Fitting a helical minibinder to a Streptomyces response regulator

This site on a Streptomyces response regulator poses a problem of mixed chemistry. Nonpolar side chains on its helices lie beside charged residues and the polar backbone of a loop. A binder must cover the greasy surface without stranding polar groups away from both water and a partner.

Target sequence: MLVVDDEPHLREQLTQTFLLAGYRVTCAAGGVQALNAAVAEPPDLVVLDVGLPDIDGWEVARQLRRLGRGGPVLFLTTGPAPTEADDPLGEFGGRTGDARIPKPLRLEEVVRRASEALAAENAEGG

Starting minibinder, 66 residues: SSEEEEEEERVLREIRRRLRRFKETGDEEELREFNRRNREMFIRIFFSNEEFRKEAFEILRERREQ

All structures and outcomes here are computed, and none has been tested by experiment. Each step makes several swaps in the binder, starting from the best design so far, called the incumbent.

The first step is F47R+R64L. Phe47, on binder helix 2, rests against target Thr17, Leu107, Glu108 and Val111, while Arg64, on helix 3, touches target Gln16. Predicted binding worsens sharply, and no reliable complex emerges. Arginine may be a poor substitute for a ring on this partly nonpolar patch.

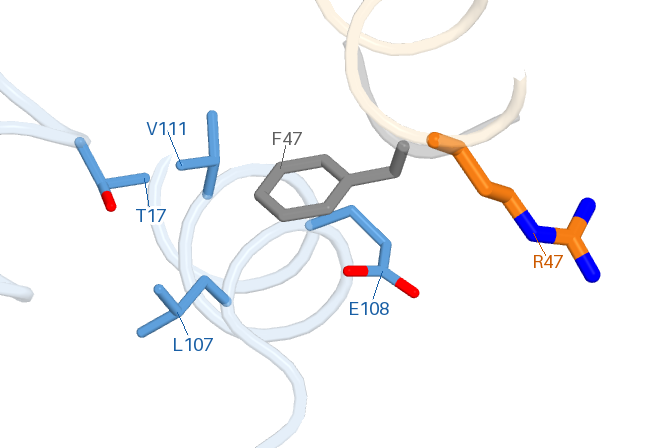
F47R beside target Thr17, Leu107, Glu108 and Val111, with the old side chain gray, the new one orange and target residues blue. In every panel, a dashed line is a polar contact in that particular model; the text follows the consensus of the predictions, so the two can differ.

Next comes R39F+F46S+L60Y. Binder Arg39 hydrogen-bonds to the backbone of target Ala21 and Gly22. Binder Phe46 covers target Thr17 and Leu20, and binder Leu60 meets target Gln16 and Leu20. For this variant, predicted affinity falls steeply. Its placement is uncertain, plausibly because backbone bonds and nonpolar cover are lost together.

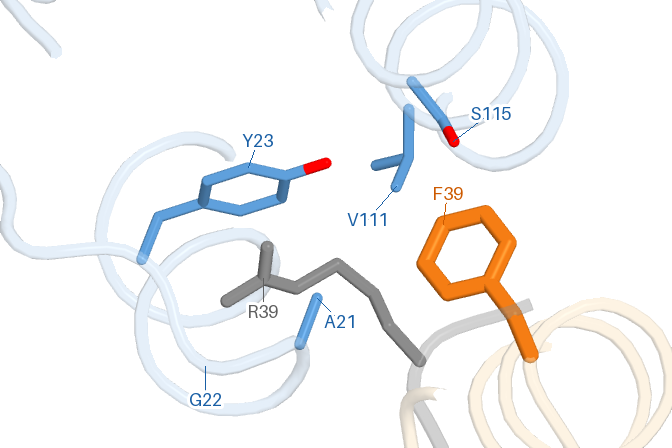
R39F with target Ala21, Gly22 and Tyr23.

R39Y+F47E+F57N replaces the same arginine, the Phe47 ring and binder Phe57, which touches target Gln16. Once these swaps are in, affinity is expected to be much lower. No dependable pose results, but the new glutamate could be repelled by target Glu108.

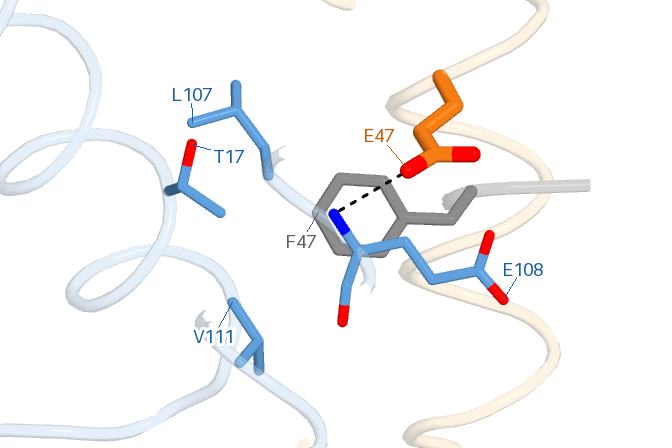
F47E with target Thr17, Leu107, Glu108 and Val111.

R32W+R39K+L60T changes Arg39 and Leu60 again, along with binder Arg32, which hydrogen-bonds to the backbone of target Leu19 and Tyr23. Judged against the incumbent, the modelled hold is far looser, with no settled arrangement. Tryptophan and lysine may fail to reproduce the arginines' bonding geometry, and threonine offers less nonpolar surface than leucine.

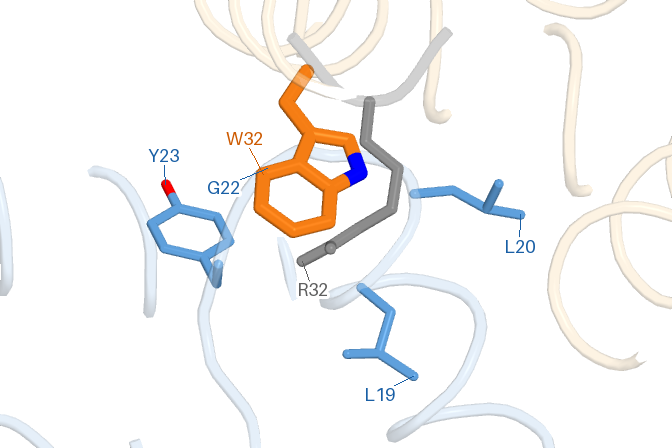
R32W with target Leu19, Gly22 and Tyr23.

F42V+F47V shrinks two binder rings: Phe42, lying on target Leu20 and Ala21, and Phe47, over target Leu107 and Val111. Computed affinity is greatly decreased, and the binder cannot be placed with confidence. Valine probably reaches too short a distance, and its branching also suits a helix poorly.

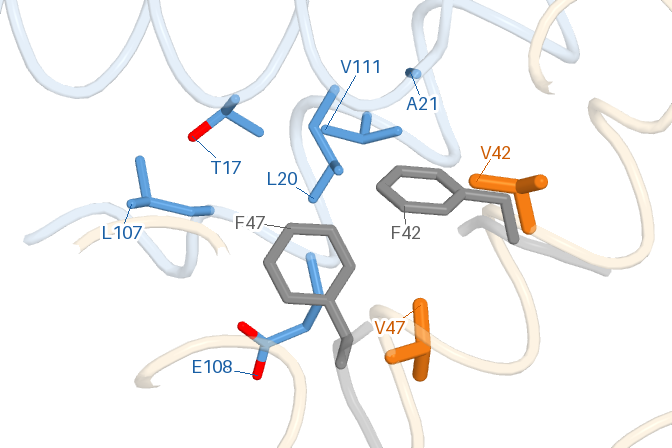
F42V+F47V with target Leu20, Ala21, Leu107 and Val111.

E58R+L60F alters binder helix 3, where Glu58 has no lasting target contact and Leu60 touches target Gln16 and Leu20. Here predicted binding improves, and the variant becomes the incumbent. Binder Phe60 lies against target Leu19 and Leu20, while Arg58 finds no regular partner. A broad ring over two leucines is a plausible benefit, although the charge reversal may also contribute.

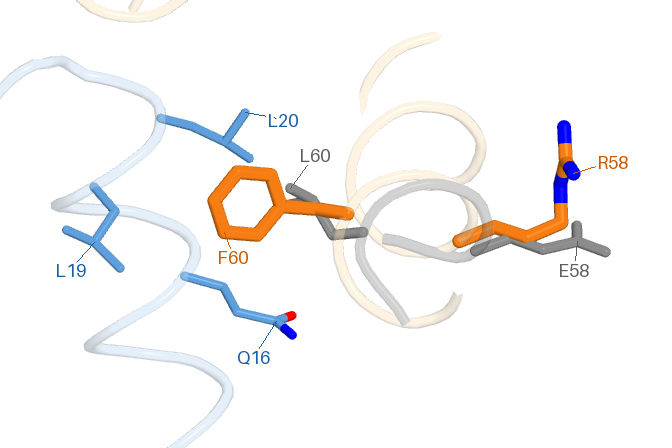
E58R+L60F with target Gln16, Leu19 and Leu20.

I43V+A56V shortens binder Ile43, which contacts target Val111 and Arg112, and enlarges binder Ala56, which grazes target Leu20. Predicted affinity drops far below the incumbent's, leaving no trustworthy pose. Crowding at position 56 is one possible cause, but the two effects cannot be separated.

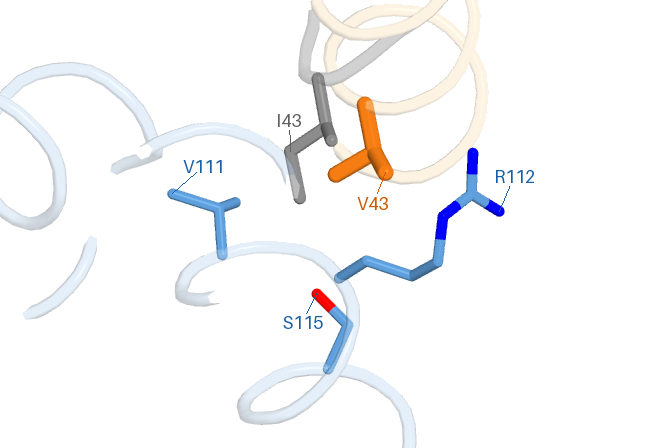
I43V with target Val111, Arg112 and Ser115.

R32Y+F42Y puts tyrosines where binder Arg32 bonds to the target backbone and Phe42 covers target Leu20 and Ala21. With both in place, expected affinity is much lower. The complex is poorly defined, perhaps because arginine's bonds are lost while a hydroxyl intrudes on a nonpolar contact.

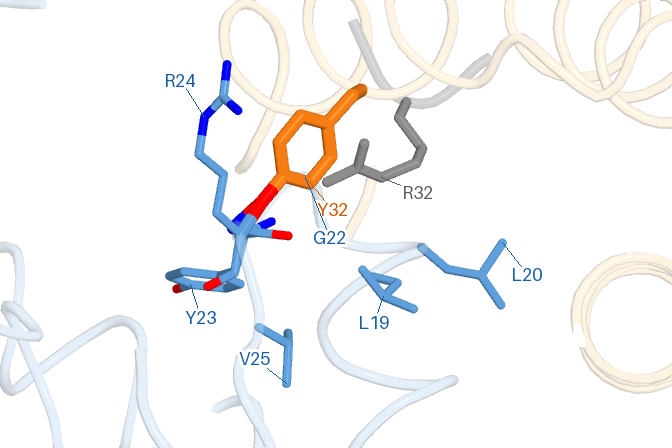
R32Y with target Leu19, Gly22, Tyr23 and Arg24.

L31A+F47L+F57L trims binder Leu31, which brushes target Leu20, and the rings facing target Leu107 and Gln16. The modelled hold is much looser than the incumbent's. Binder Leu47 meets target Glu108 and Arg112 but misses Leu107 and Val111. Binder Leu57 shifts to target Thr17 and Leu20, and Ala31 makes no lasting contact. The smaller side chains seem to settle into a poorer fit.

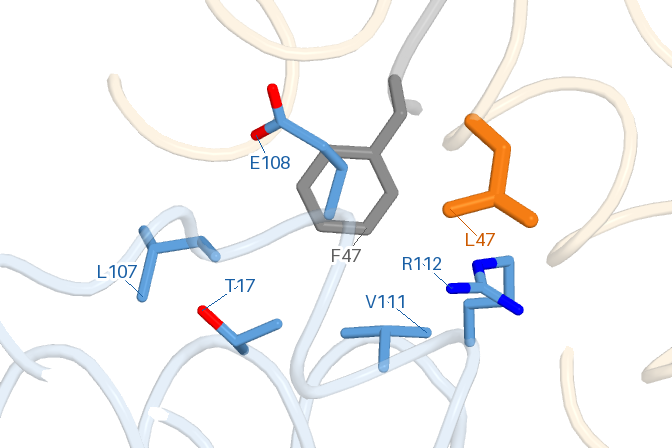
F47L with target Leu107, Glu108, Val111 and Arg112.

F47K+R64Q replaces the ring on target Leu107, Glu108 and Val111, and an arginine that now just reaches target Leu19. Computed affinity is sharply decreased. Binder Gln64 hydrogen-bonds to target Gln16, and Lys47 touches target Glu108 but approaches the positive target Arg106. Binder Arg32 also loses its grip on target Leu19. That loss and the repulsion may outweigh the new bond.

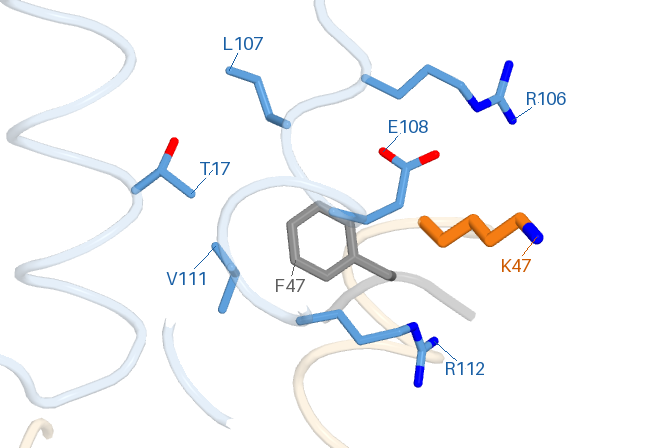
F47K with target Arg106, Leu107, Glu108 and Val111.

In N35G+F60V+R64A, three binder side chains get smaller. Asn35 hydrogen-bonds to the backbone of target Leu20, Phe60 covers target Leu19 and Leu20, and Arg64 skims target Leu19. Predicted binding worsens greatly, with no clear docking position. Too much may be removed around these leucines at once.

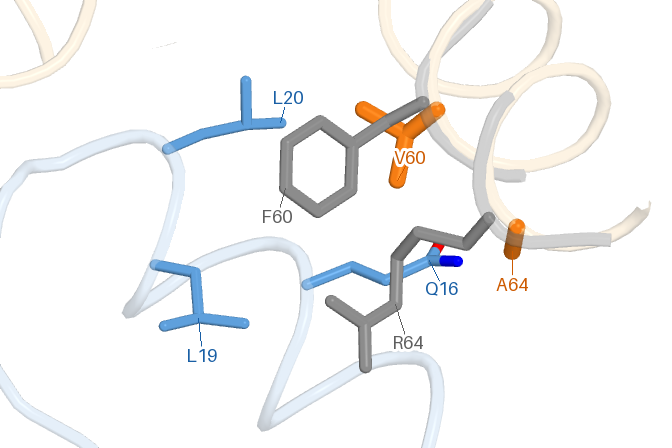
F60V+R64A, laid onto the earlier design's pose, with target Gln16, Leu19 and Leu20.

R32F+F42K+I43D makes the binder's backbone-bonding Arg32 nonpolar and puts charges where Phe42 meets target Leu20 and Ile43 meets target Val111. For this variant, predicted affinity falls a long way, and no credible complex forms. The cost of burying charges against hydrocarbon is a likely reason.

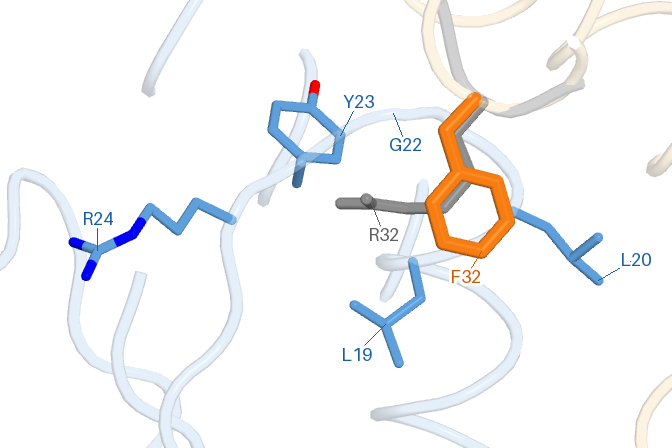
R32F, laid onto the earlier design's pose, with target Leu19, Gly22 and Tyr23.

R32Q+R39M+F47H exchanges both backbone-bonding arginines and the ring over target Leu107, Glu108 and Val111. Once these swaps are made, affinity is expected to be far lower. Binder Gln32 keeps the backbone bonds and His47 hydrogen-bonds to target Glu108, but Met39 merely leans on target Ala21 and Tyr23. The lost bonds at position 39 are a reasonable suspect.

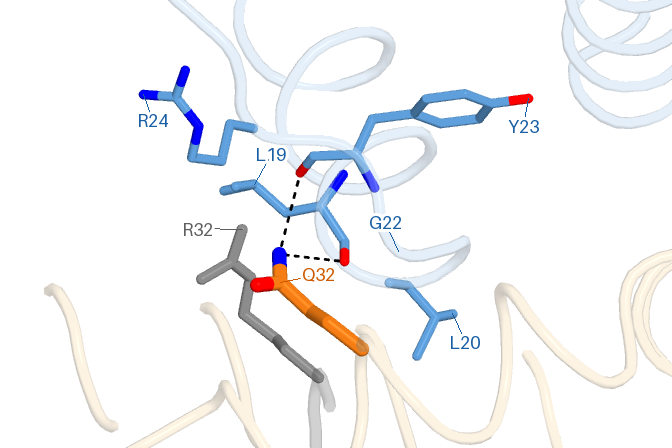
R32Q with target Leu19, Gly22 and Tyr23.

R32L+R39I+F47H changes the same three contacts, with branched hydrocarbons replacing the arginines along the target loop. Against the incumbent, the predicted hold is far looser, and the pose is unresolved. Neither leucine nor isoleucine has a side-chain donor for the loop, which probably matters.

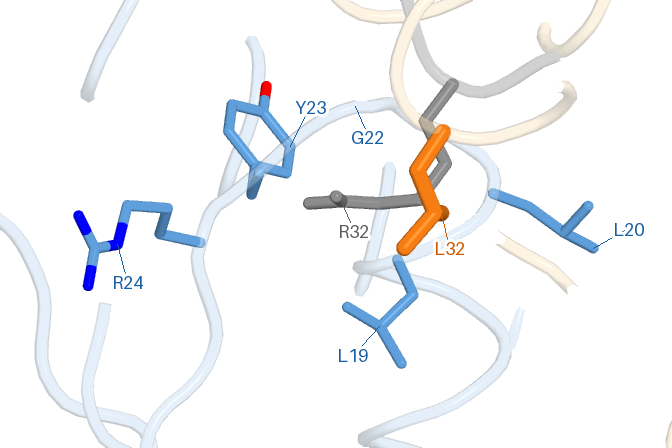
R32L with target Leu19, Gly22 and Tyr23.

F42H+F46V alters binder rings one helical turn apart, which together cover target Thr17, Leu20 and Ala21. Computed affinity is heavily decreased, without a convincing bound structure. A polar ring and a short branch presumably shield this patch less well.

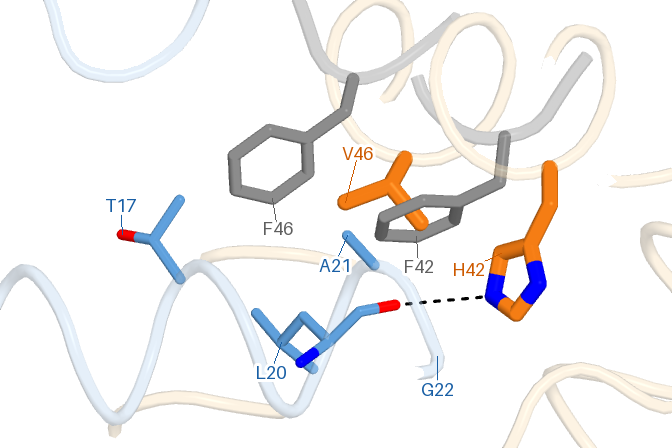
F42H+F46V with target Thr17, Leu20 and Ala21.

F47H+F60L replaces the ring on target Leu107, Glu108 and Val111 and the one on target Leu19 and Leu20. Predicted binding improves, giving a new incumbent that retains Arg58. Binder His47 touches target Glu108 and hydrogen-bonds to target Arg112, while Leu60 makes only glancing contacts. Binder Phe46 and Arg53 now reach target Glu108, and binder Leu31 settles on target Leu20. Histidine may suit this charged edge, which suggests that the earlier His47 variants suffer from their arginine swaps.

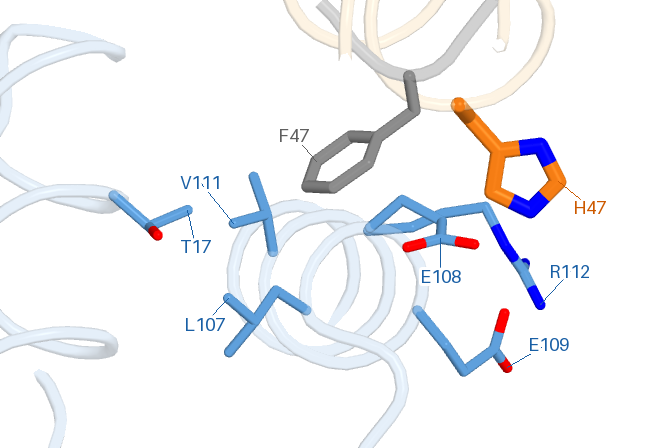
F47H with target Leu107, Glu108, Val111 and Arg112.

E29D+N35G+L60F follows. Binder Glu29 has no regular target partner, Asn35 bonds to the backbone of target Leu20, and Leu60 grazes target Gln16 and Leu20. Predicted affinity rises, and all three swaps are carried forward. Binder Phe60 covers target Gln16, Leu19 and Leu20, and Gly35 lightly meets target Leu20 through Gly22. The binder's own Leu19 reaches target Leu20, and its Glu28 reaches target Leu19. Glycine may permit closer packing, offsetting the loss of the asparagine's bond and those from binder Arg32 to target Leu19 and binder His47 to target Arg112. No single swap can take the credit.

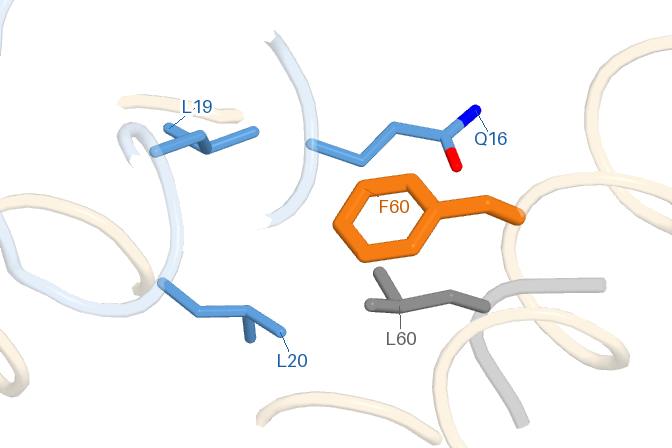
L60F with target Gln16, Leu19 and Leu20.

I43V+H47R changes binder Ile43, against target Val111 and Arg112, and His47, against target Glu108. With these swaps, expected affinity is about unchanged, so the incumbent stays. Both new residues touch target Glu108, and binder Arg47 lies near the like charge of target Arg106. Binder Arg39 trades its bond to target Gly22 for one to target Tyr23. Gains and losses may cancel, and neither Val43 nor Arg47 appears harmful in every setting.

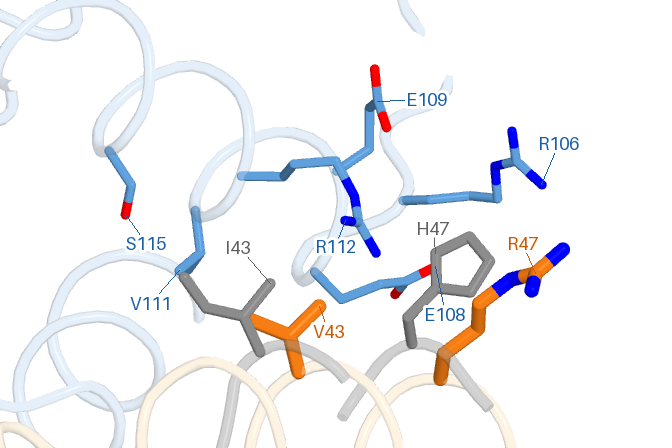
I43V+H47R with target Arg106, Glu108, Val111 and Arg112.

H47F+F60L+R64E replaces the histidine at target Glu108, the ring across target Gln16, Leu19 and Leu20, and binder Arg64, which now forms a salt bridge with target Glu12. Judged against the incumbent, the modelled hold is looser. Binder Phe47 regains its original contacts, but Phe46 leaves target Leu107 and Glu108, Leu60 misses target Leu19, and Glu64 has no steady partner. The lost salt bridge and reduced cover may both contribute.

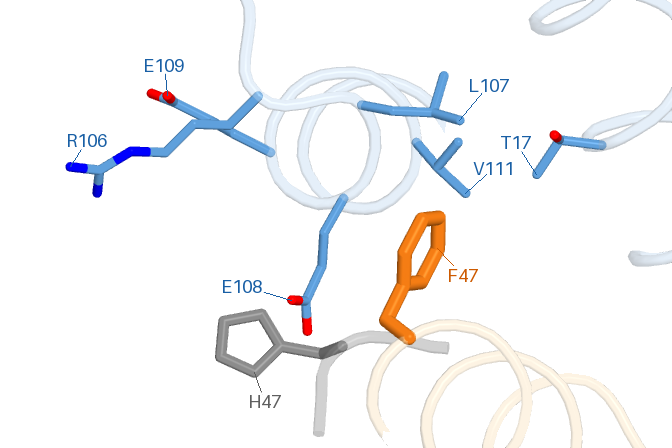
H47F with target Thr17, Leu107, Glu108 and Val111.

The best design overall carries E29D+N35G+F47H+E58R+L60F. It is predicted to bind far better than the start, with a confidently modelled interface.

Final sequence: SSEEEEEEERVLREIRRRLRRFKETGDEDELREFGRRNREMFIRIFHSNEEFRKEAFRIFRERREQ

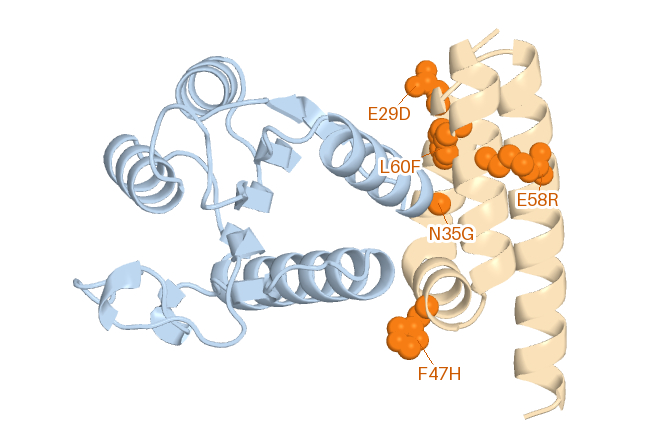
The final complex, with the target pale blue, the binder pale orange and side chains that differ from the start as orange spheres.

The predictions favor a binder with a nonpolar center and polar edges. On helix 2, Phe42, Ile43 and Phe46 cover the target from Leu20 and Ala21 across to Leu107 and Val111. Binder Arg32 and Arg39 supply hydrogen bonds to the target loop's backbone, and His47 suits the edge at target Glu108. On helix 3, Phe57 and Phe60 flank target Gln16, while Arg53 and Arg64 pair with target Glu108 and Glu12, respectively.

Some preferences depend on context: leucine at binder position 60 accompanies one predicted gain, and Gly35 does well alongside Phe60 but poorly alongside Val60 and Ala64. Because swaps always come in groups, the warnings apply to combinations too. The predictions disfavor those that put small or polar residues at binder positions 42 and 46, replace the loop-binding arginines, or strip several side chains from around target Leu19 and Leu20.